Biochemist: Which surface of the bacterial ribonuclease VapC does this antibody Fv cover?

The target sequence is MLVVDTNIVAYLLIEGDRTRDAQALYALDPEWRSEAFLLIEFSNILATYERSGDLARSQAEALLATAESRLRGLIALPHRVALEHARRFGVSAYDARFLAVAEKLRSPLVTEDARLRAAAPSLTRSLAEALMAP

The starting design is VH: QITLKESGPTLVKPTQTLTLTCSFSGFSADSPGVFVGWIRQPPGKALEWLALIFDFDFTSHTTSLKTRLTISKDTSKNQVVLTMTNMDPVDTATYYCARGKIKKKKKLSIRLIWGQGTTVTVSS VL: ELVLTQPPSVSAAPGQKVTISCSGSSSIFGRVGVSWYQQLPGTAPKLLIYDDNKRHSGIPDRFSGSKSGTSATLGITGLQTGDEADYYCGTFDYRRGIWVFGGGTELTVL

Here is the predicted structure of the unmutated complex.
């Protein structure tokens, strides 16, 4: 079981430089968990790619449908918990939601956000570290 | 019980495109960590992996055949389709469909369940 | 990248024991479960062992598996003429998203 942030899901579903590593991570452990905010953030990533012309409208719609149907391990944490973790780690309440899920499930958050890893080193790991771990 | 059955032509001519269908039951191709794939065995030779398609619809292909292989799935029909272009007599083989489900414990755990296979001859 | 190496053939008399080795070439070999398949002539491969040492349903306990370091081993005791087959090891290379097979081992029961 892995806890992932929105960008790890975006690497898996939107072809790019990190896609191969994200696919390897999924093949290593397909039980991905996260915070329900992930889909709110992912929909915004798709909207941004559509505005920039990097995705067609039909591609963005298909990717959203895939994410909604396949991401089944999402946890909706109370907003108070997000605020408490944001205060404790000195991060945004948005990022704090992912840290709170990682702590609740006792599994480090896989994230490529170096500032988030620096803020919470015991609750996070990089994509490379997760691929090396058993 | 999980079953898989391969169907398609048993004879194709060189340069033609081969289309093989795997029809399965007892699982969903959209279940977490499930993949369906194709393996072939030329007469008297070892097993060769060809392509896989995962529950998230991403695919992998054997590198030497990547430009010739397409794999797709239709979850509503419980089918996975392999297309292989520009067939050559060296592609004569028995083609197997297989299903795996990735489970992570201390180490990666997968059991392959195989179809009966279909023999494809490539000859003029 | 992961490569699995098997001896091309082994032989033993009925009632004896035989072992078949499978050597892995990559550091991921210790992180992935090894499976063993029996292929009787003219048939599809049949799963014998998964997760290094677990027998598939209906497989007799005279078939056993083990793995240590860079090598996995299939053991067959009480050899029968019906065990004459090709045996393949296989595992998953999660870094490449591909399944990998050994070259196969032909077992002859004399």
């Amino acid at each position: 079981m892995l806890v992932v942030d929105t960008n790890i899901v975006a690497y898996l579903l939107i072809e790019g430089d990190r896609t191969r590593d994200a696919q390897a991570l999924y093949a290593l452990d397909p039980e991905w968990r996260s915070e329900a905010f992930l889909l709110i953030e992912f929909s915004n990533i798709l909207a941004t790619y559509e505005r920039s012309g990097d995705l067609a409208r039909s591609q963005a719609e298909a990717l959203l449908a895939t994410a909604e149907s396949r991401l089944r391990g999402l946890i909706a944490l109370p907003h108070r918990v997000a605020l408490e973790h944001a205060r404790r780690f000195g991060v945004s309440a948005y990022d704090a939601r992912f840290l709170a899920v990682a702590e609740k499930l006792r599994s480090p958050l896989v994230t490529e956000d170096a500032r988030l890893r620096a803020a919470a080193p015991s609750l996070t790991r990089s994509l490379a570290e997760a691929l090396m771990a058993p | 019980q999980i079953t898989l059955k391969e169907s398609g032509p048993t004879l194709v001519k060189p340069t033609q495109t081969l289309t093989l269908t795997c029809s399965f039951s007892g699982f969903s191709a959209d279940s977490p960590g499930v993949f369906v794939g194709w393996i072939r065995q030329p007469p008297g030779k070892a097993l060769e992996w060809l392509a896989l398609i995962f529950d998230f619809d991403f695919t992998s292909h054997t590198t030497s055949l990547k430009t010739r292989l397409t794999i797709s799935k239709d979850t509503s029909k419980n089918q996975v389709v392999l297309t292989m272009t520009n067939m050559d007599p060296v592609d004569t083989a028995t083609y197997y469909c297989a299903r795996g489900k990735i489970k992570k414990k201390k180490k990666l755990s997968i059991r392959l369940i195989w179809g009966q296979g279909t023999t494809v001859t490539v000859s003029s | 990248e992961l490569v699995l190496t098997q001896p091309p053939s082994v032989s033993a008399a009925p009632g004896q024991k035989v072992t078949i080795s499978c050597s892995g070439s990559s550091s991921i070999f210790g992180r992935v479960g090894v499976s063993w398949y029996q292929q009787l002539p003219g048939t599809a491969p049949k799963l014998l062992i998964y997760d290094d040492n677990k027998r598939h349903s209906g497989i007799p306990d005279r078939f056993s598996g083990s793995k240590s370091g860079t090598s996995a081993t299939l053991g067959i005791t009480g050899l029968q003429t019906g065990d004459e087959a090709d045996y393949y090891c296989g595992t998953f290379d999660y870094r490449r998203g591909i399944w990998v097979f050994g070259g196969g081992t032909e077992l002859t029961v004399l």

Structural biologist: A mostly helical patch, with L12, L13, Y26 and L71 next to the positively charged R70, and a neighboring stretch from A27 to P30. Heavy-chain CDR2 covers the first part, and both CDR3 loops cover the second. All structures and outcomes here are computed predictions, with no binding measurements behind them. Numbering is sequential along each chain, and residues without a chain name belong to the target.

Biochemist: Heavy-chain F54, in CDR2, has no steady contact with the target. What does F54V do?

Structural biologist: It is predicted to destabilize the complex severely, so the starting design remains the baseline. The variant cannot be placed reliably, and contacts don't explain the loss. The ring may help shape its loop.

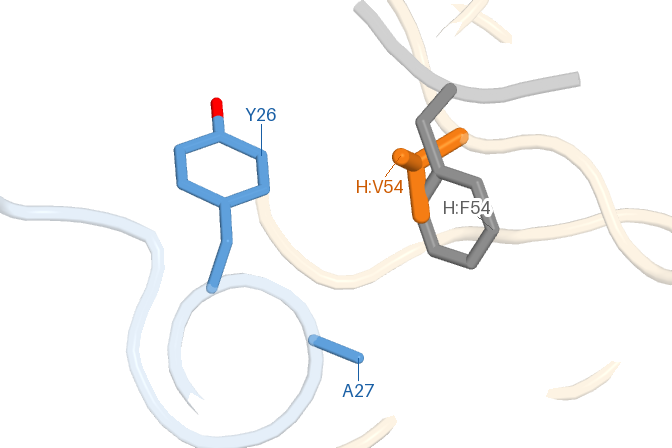
Heavy-chain F54V with target Y26 and A27, showing the old side chain in gray, the new one in orange and target residues in blue. Throughout, dashed lines are the polar contacts of just the one model drawn; the text counts only contacts that most of the models share.

Biochemist: Light-chain R95, in CDR3, just grazes A24 and M132. What about R95P?

Structural biologist: Strong destabilization is predicted, with no dependable binding geometry. Proline restricts the backbone, so it may distort the loop that brings light-chain F92 and Y94 to the target.

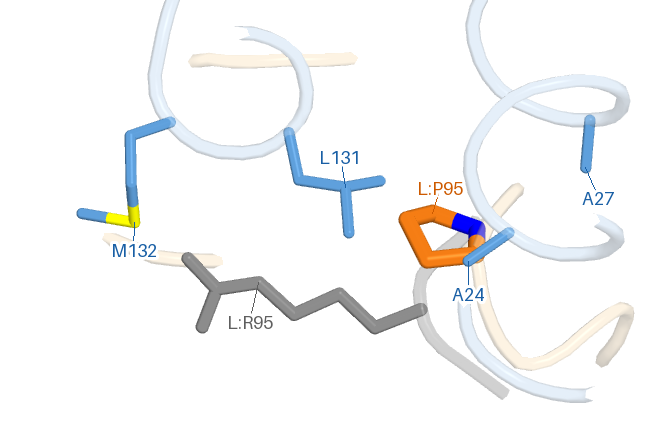
Light-chain R95P laid onto the earlier design's pose, with target A24, A27, L131 and M132.

Biochemist: Heavy-chain D55 rests against Y26, hydrogen-bonds to it and makes a backbone hydrogen bond to R70. How does D55N fare?

Structural biologist: It is predicted to destabilize the complex. The binder shifts, and the asparagine lies against A27, bonding to its backbone. Heavy-chain G33 switches its hydrogen bond from Y26 to A27, and heavy-chain D30 loses its salt bridge with R70. Aspartate's charge and acceptor oxygens probably help hold the original alignment.

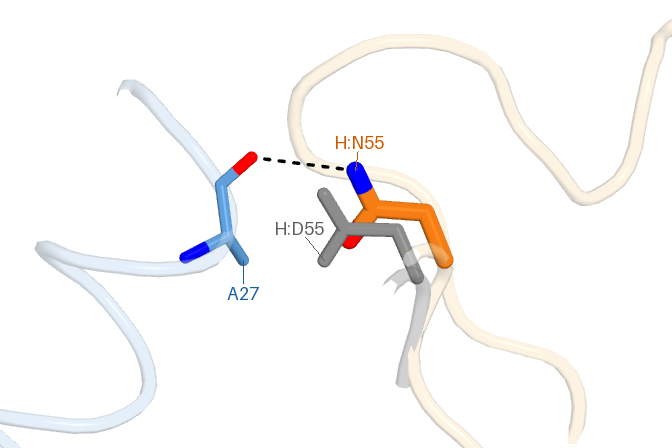
Heavy-chain D55N beside target A27, with the old binder laid onto the new pose.

Biochemist: Heavy-chain F58 sits against L12, Q23 and Y26. What happens with F58S?

Structural biologist: The complex is predicted to be greatly destabilized, and no clear arrangement emerges. A small, polar serine presumably cannot replace the ring's cover over this largely nonpolar surface.

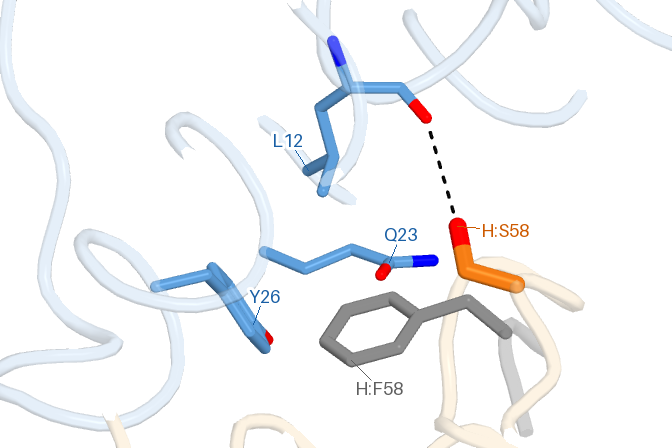
Heavy-chain F58S with target L12, Q23 and Y26.

Biochemist: Nearby, heavy-chain F56 touches L12, L13, Y26, T66, R70 and L71. And F56W?

Structural biologist: That mutation is predicted to stabilize the complex, and the design becomes the baseline. Tryptophan gives up T66 but keeps the other partners, reaches V9 and hydrogen-bonds to Y26. Its larger ring likely fills the hydrophobic site better, while offering an NH that phenylalanine lacks.

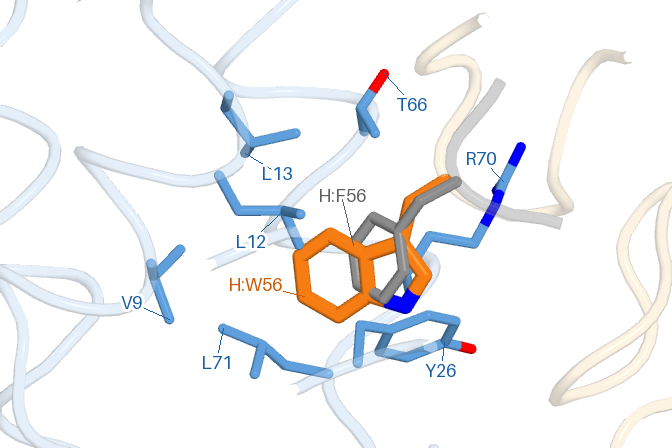
Heavy-chain F56W among target V9, L12, L13, Y26, T66, R70 and L71.

Biochemist: Light-chain Y94, in CDR3, leans on A27 and L28. What does Y94W do on this baseline?

Structural biologist: It is predicted to destabilize the complex sharply and is not kept. No trustworthy placement results, so contacts offer no explanation. Perhaps the loop, in this design, cannot seat the bulkier ring.

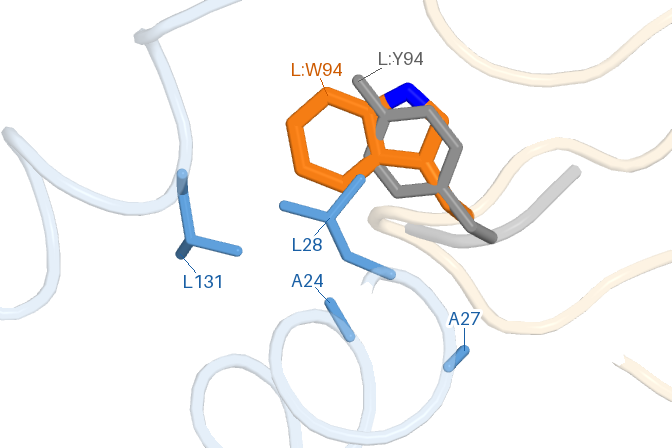
Light-chain Y94W with target A24, A27, L28 and L131.

Biochemist: Heavy-chain D57 forms a salt bridge with R70. How does D57T compare?

Structural biologist: The prediction is a large destabilization. Threonine finds no lasting partner on the target, and heavy-chain W56 loses V9, although heavy-chain K104 gains contact with L28. The charge pair probably both attracts R70 and keeps the adjacent tryptophan seated.

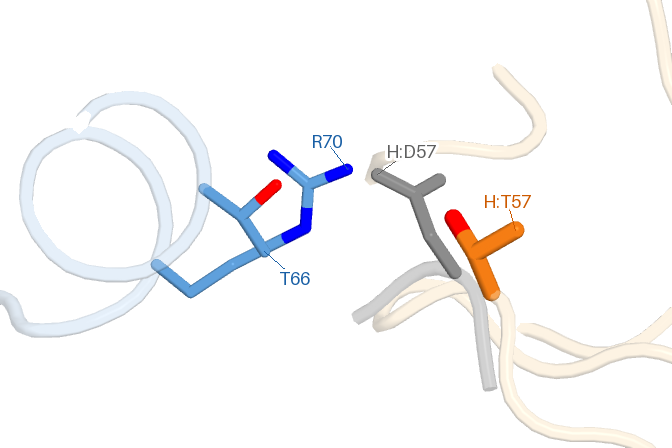
Heavy-chain D57T with target T66 and R70.

Biochemist: Heavy-chain F54 still lacks a consistent target contact. What about F54N?

Structural biologist: It is predicted to destabilize the complex. Asparagine only brushes Y26, while heavy-chain W56 loses V9 and heavy-chain F58 loses Y26. That suggests the phenylalanine supports its aromatic neighbors.

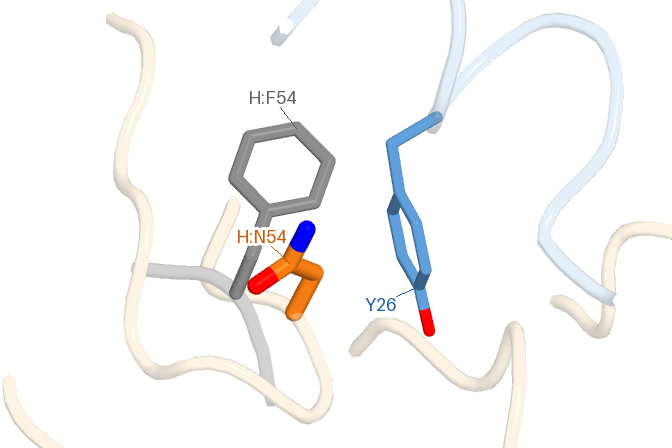
Heavy-chain F54N with target Y26.

Biochemist: Light-chain G97, in CDR3, makes no regular contact with the target. What does G97I do?

Structural biologist: Stabilization is predicted, so it joins heavy-chain F56W in the baseline. Isoleucine settles against Q23 and A24, and heavy-chain F54 now meets Y26. The added side chain likely covers unused helix surface, and it may also make the loop less flexible.

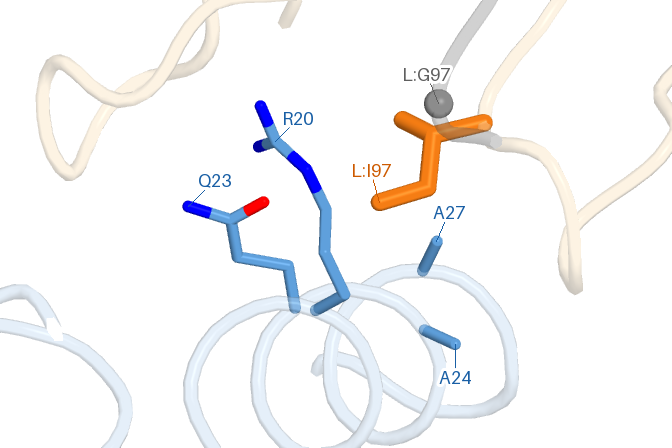
Light-chain G97I with target R20, Q23, A24 and A27.

Biochemist: Heavy-chain G33, in CDR1, hydrogen-bonds to Y26 through its backbone. What follows from G33P?

Structural biologist: This design is predicted to destabilize the complex heavily, leaving the binder's position uncertain. Proline has no backbone NH and cannot adopt many of glycine's conformations. Either difference could disrupt the close approach to Y26.

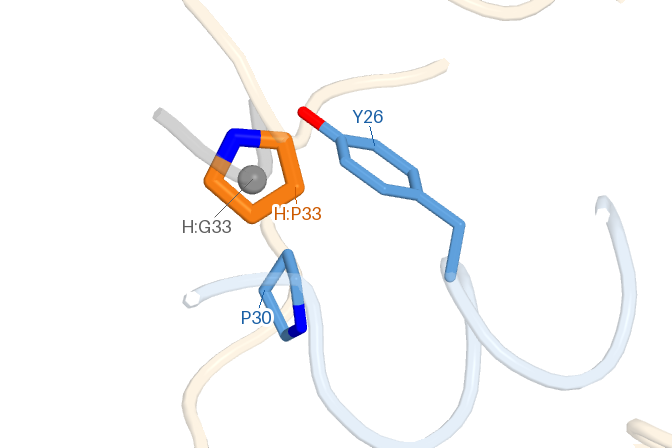
Heavy-chain G33P with target Y26 and P30.

Biochemist: Light-chain Y94 still contacts A27 and L28. How does Y94W fare on the present baseline?

Structural biologist: Here it is predicted to stabilize the complex, and it is carried forward. Tryptophan lies against A24 and L28, light-chain R31 also reaches L28, and heavy-chain K104 gains a salt bridge with D29. This design differs from the earlier one with this mutation only by light-chain G97I, so the benefit depends on that isoleucine. It plausibly positions the loop so that the larger ring fits.

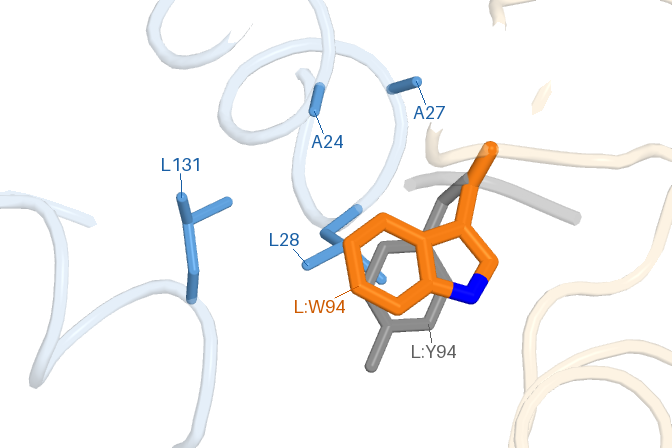
Light-chain Y94W with target A24, A27, L28 and L131.

Biochemist: Heavy-chain W56 touches V9, L12, L13, Y26, R70 and L71, with a hydrogen bond to Y26. What about W56R?

Structural biologist: A major destabilization is predicted. Arginine keeps L12, Y26 and R70 and bonds to the R70 backbone, but loses V9, L13, L71 and the hydrogen bond to Y26. The salt bridge from heavy-chain K104 to D29 goes too. Putting a positive charge in a hydrophobic site, right beside R70, is probably costly.

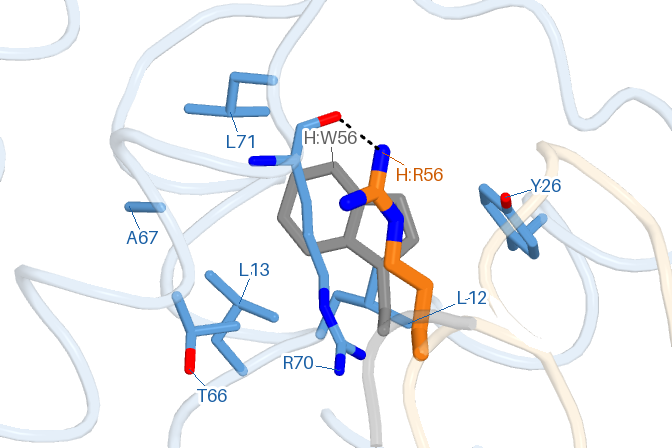
Heavy-chain W56R among target L12, L13, Y26, T66, A67, R70 and L71.

Biochemist: Heavy-chain F54 rests on Y26 in this baseline. What does F54A do?

Structural biologist: It is predicted to destabilize the complex. Alanine falls short of the target, heavy-chain K104 loses its salt bridge, and light-chain R31 lets go of L28 and L131. With valine and asparagine also disfavored, the ring seems to organize more of the interface than it touches.

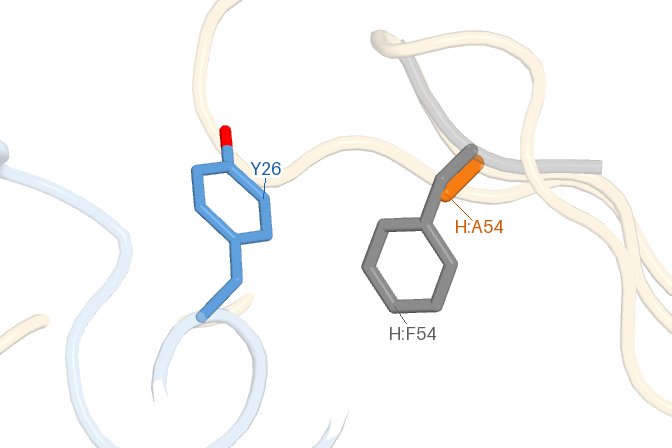
Heavy-chain F54A with target Y26.

Biochemist: Heavy-chain D30, in CDR1, lies against R70 and forms a salt bridge with it. And D30R?

Structural biologist: Reversing the charge is predicted to destabilize the complex. The packing and salt bridge disappear, leaving the new arginine close to R70. Repulsion presumably replaces attraction.

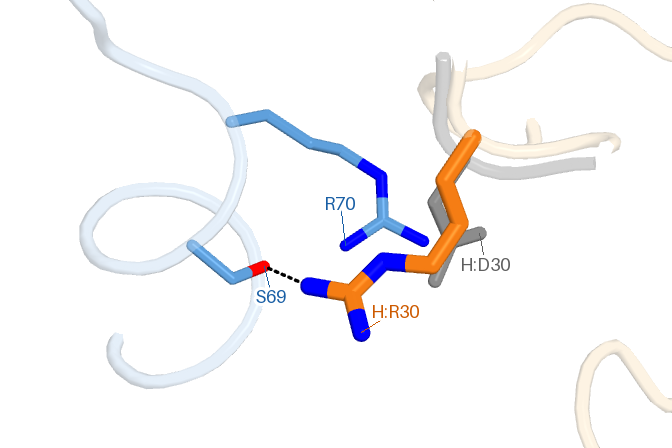
Heavy-chain D30R with target S69 and R70.

Biochemist: Heavy-chain W56 spans the site from V9 and L13 to L71 and bonds to Y26. How does W56I do?

Structural biologist: Destabilization is the prediction. Isoleucine retains only L12, Y26 and R70, while heavy-chain G33 loses its bond to Y26 and heavy-chain K104 its salt bridge. Being hydrophobic is apparently not enough, since the site seems to need the reach of a broad ring.

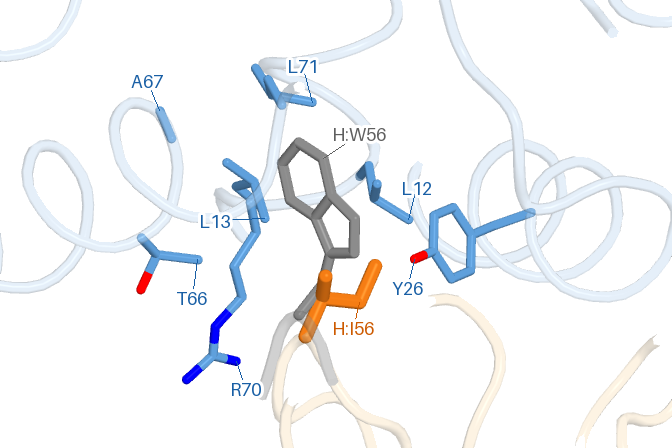
Heavy-chain W56I among target L12, L13, Y26, T66, A67, R70 and L71.

Biochemist: Heavy-chain I102, in CDR3, nestles against A27 and P30. What happens with I102Y?

Structural biologist: It is predicted to destabilize the complex greatly. Tyrosine keeps both contacts and adds a hydrogen bond to the A27 backbone, so its own contacts don't explain the result. Light-chain W94 trades A24 for A27 and L131, and light-chain R31 loses L28, which hints that the extra bulk disturbs the light chain's fit.

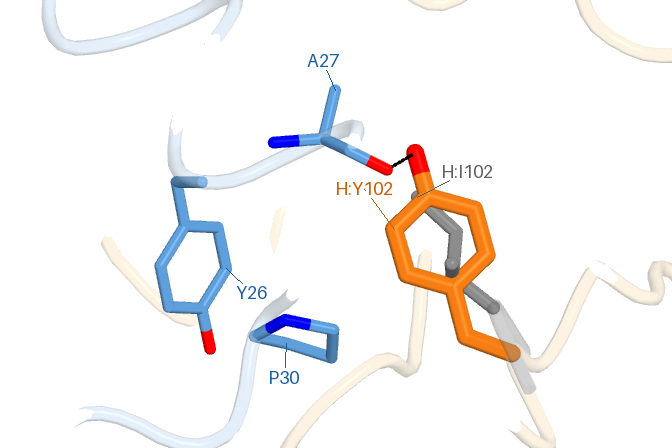
Heavy-chain I102Y with target Y26, A27 and P30.

Biochemist: Which design is best overall?

Structural biologist: The one combining heavy-chain F56W with light-chain Y94W/G97I. Together, these mutations are predicted to stabilize the complex greatly relative to the start, and the interface is modelled with confidence.

Its sequence is VH: QITLKESGPTLVKPTQTLTLTCSFSGFSADSPGVFVGWIRQPPGKALEWLALIFDWDFTSHTTSLKTRLTISKDTSKNQVVLTMTNMDPVDTATYYCARGKIKKKKKLSIRLIWGQGTTVTVSS VL: ELVLTQPPSVSAAPGQKVTISCSGSSSIFGRVGVSWYQQLPGTAPKLLIYDDNKRHSGIPDRFSGSKSGTSATLGITGLQTGDEADYYCGTFDWRRIIWVFGGGTELTVL

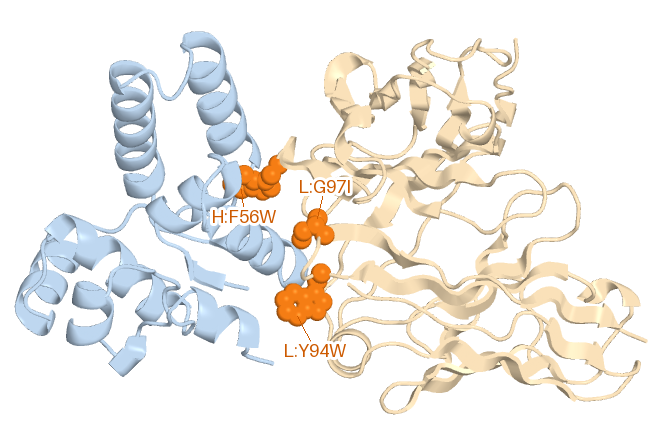
The whole final complex, with the target in pale blue, the binder in pale orange and the side chains that differ from the start as orange spheres.

Biochemist: So what does this target want from a binder?

Structural biologist: The predictions favor an aromatic cluster over L12, L13, Y26 and L71, with tryptophan at heavy-chain 56 and phenylalanines at heavy-chain 54 and 58. They favor aspartates at heavy-chain 30 and 57 to pair with R70, and heavy-chain D55 and G33 to hydrogen-bond to Y26. From Q23 to P30, they prefer closely fitted nonpolar side chains: isoleucine at heavy-chain 102 and light-chain 97, and tryptophan at light-chain 94 only when light-chain I97 is present.

They disfavor adding positive charge near R70, neutralizing those aspartates, replacing the cluster's rings with smaller side chains, and putting proline at heavy-chain 33 or light-chain 95. They also weigh against a bulky tyrosine at heavy-chain 102, despite its extra hydrogen bond.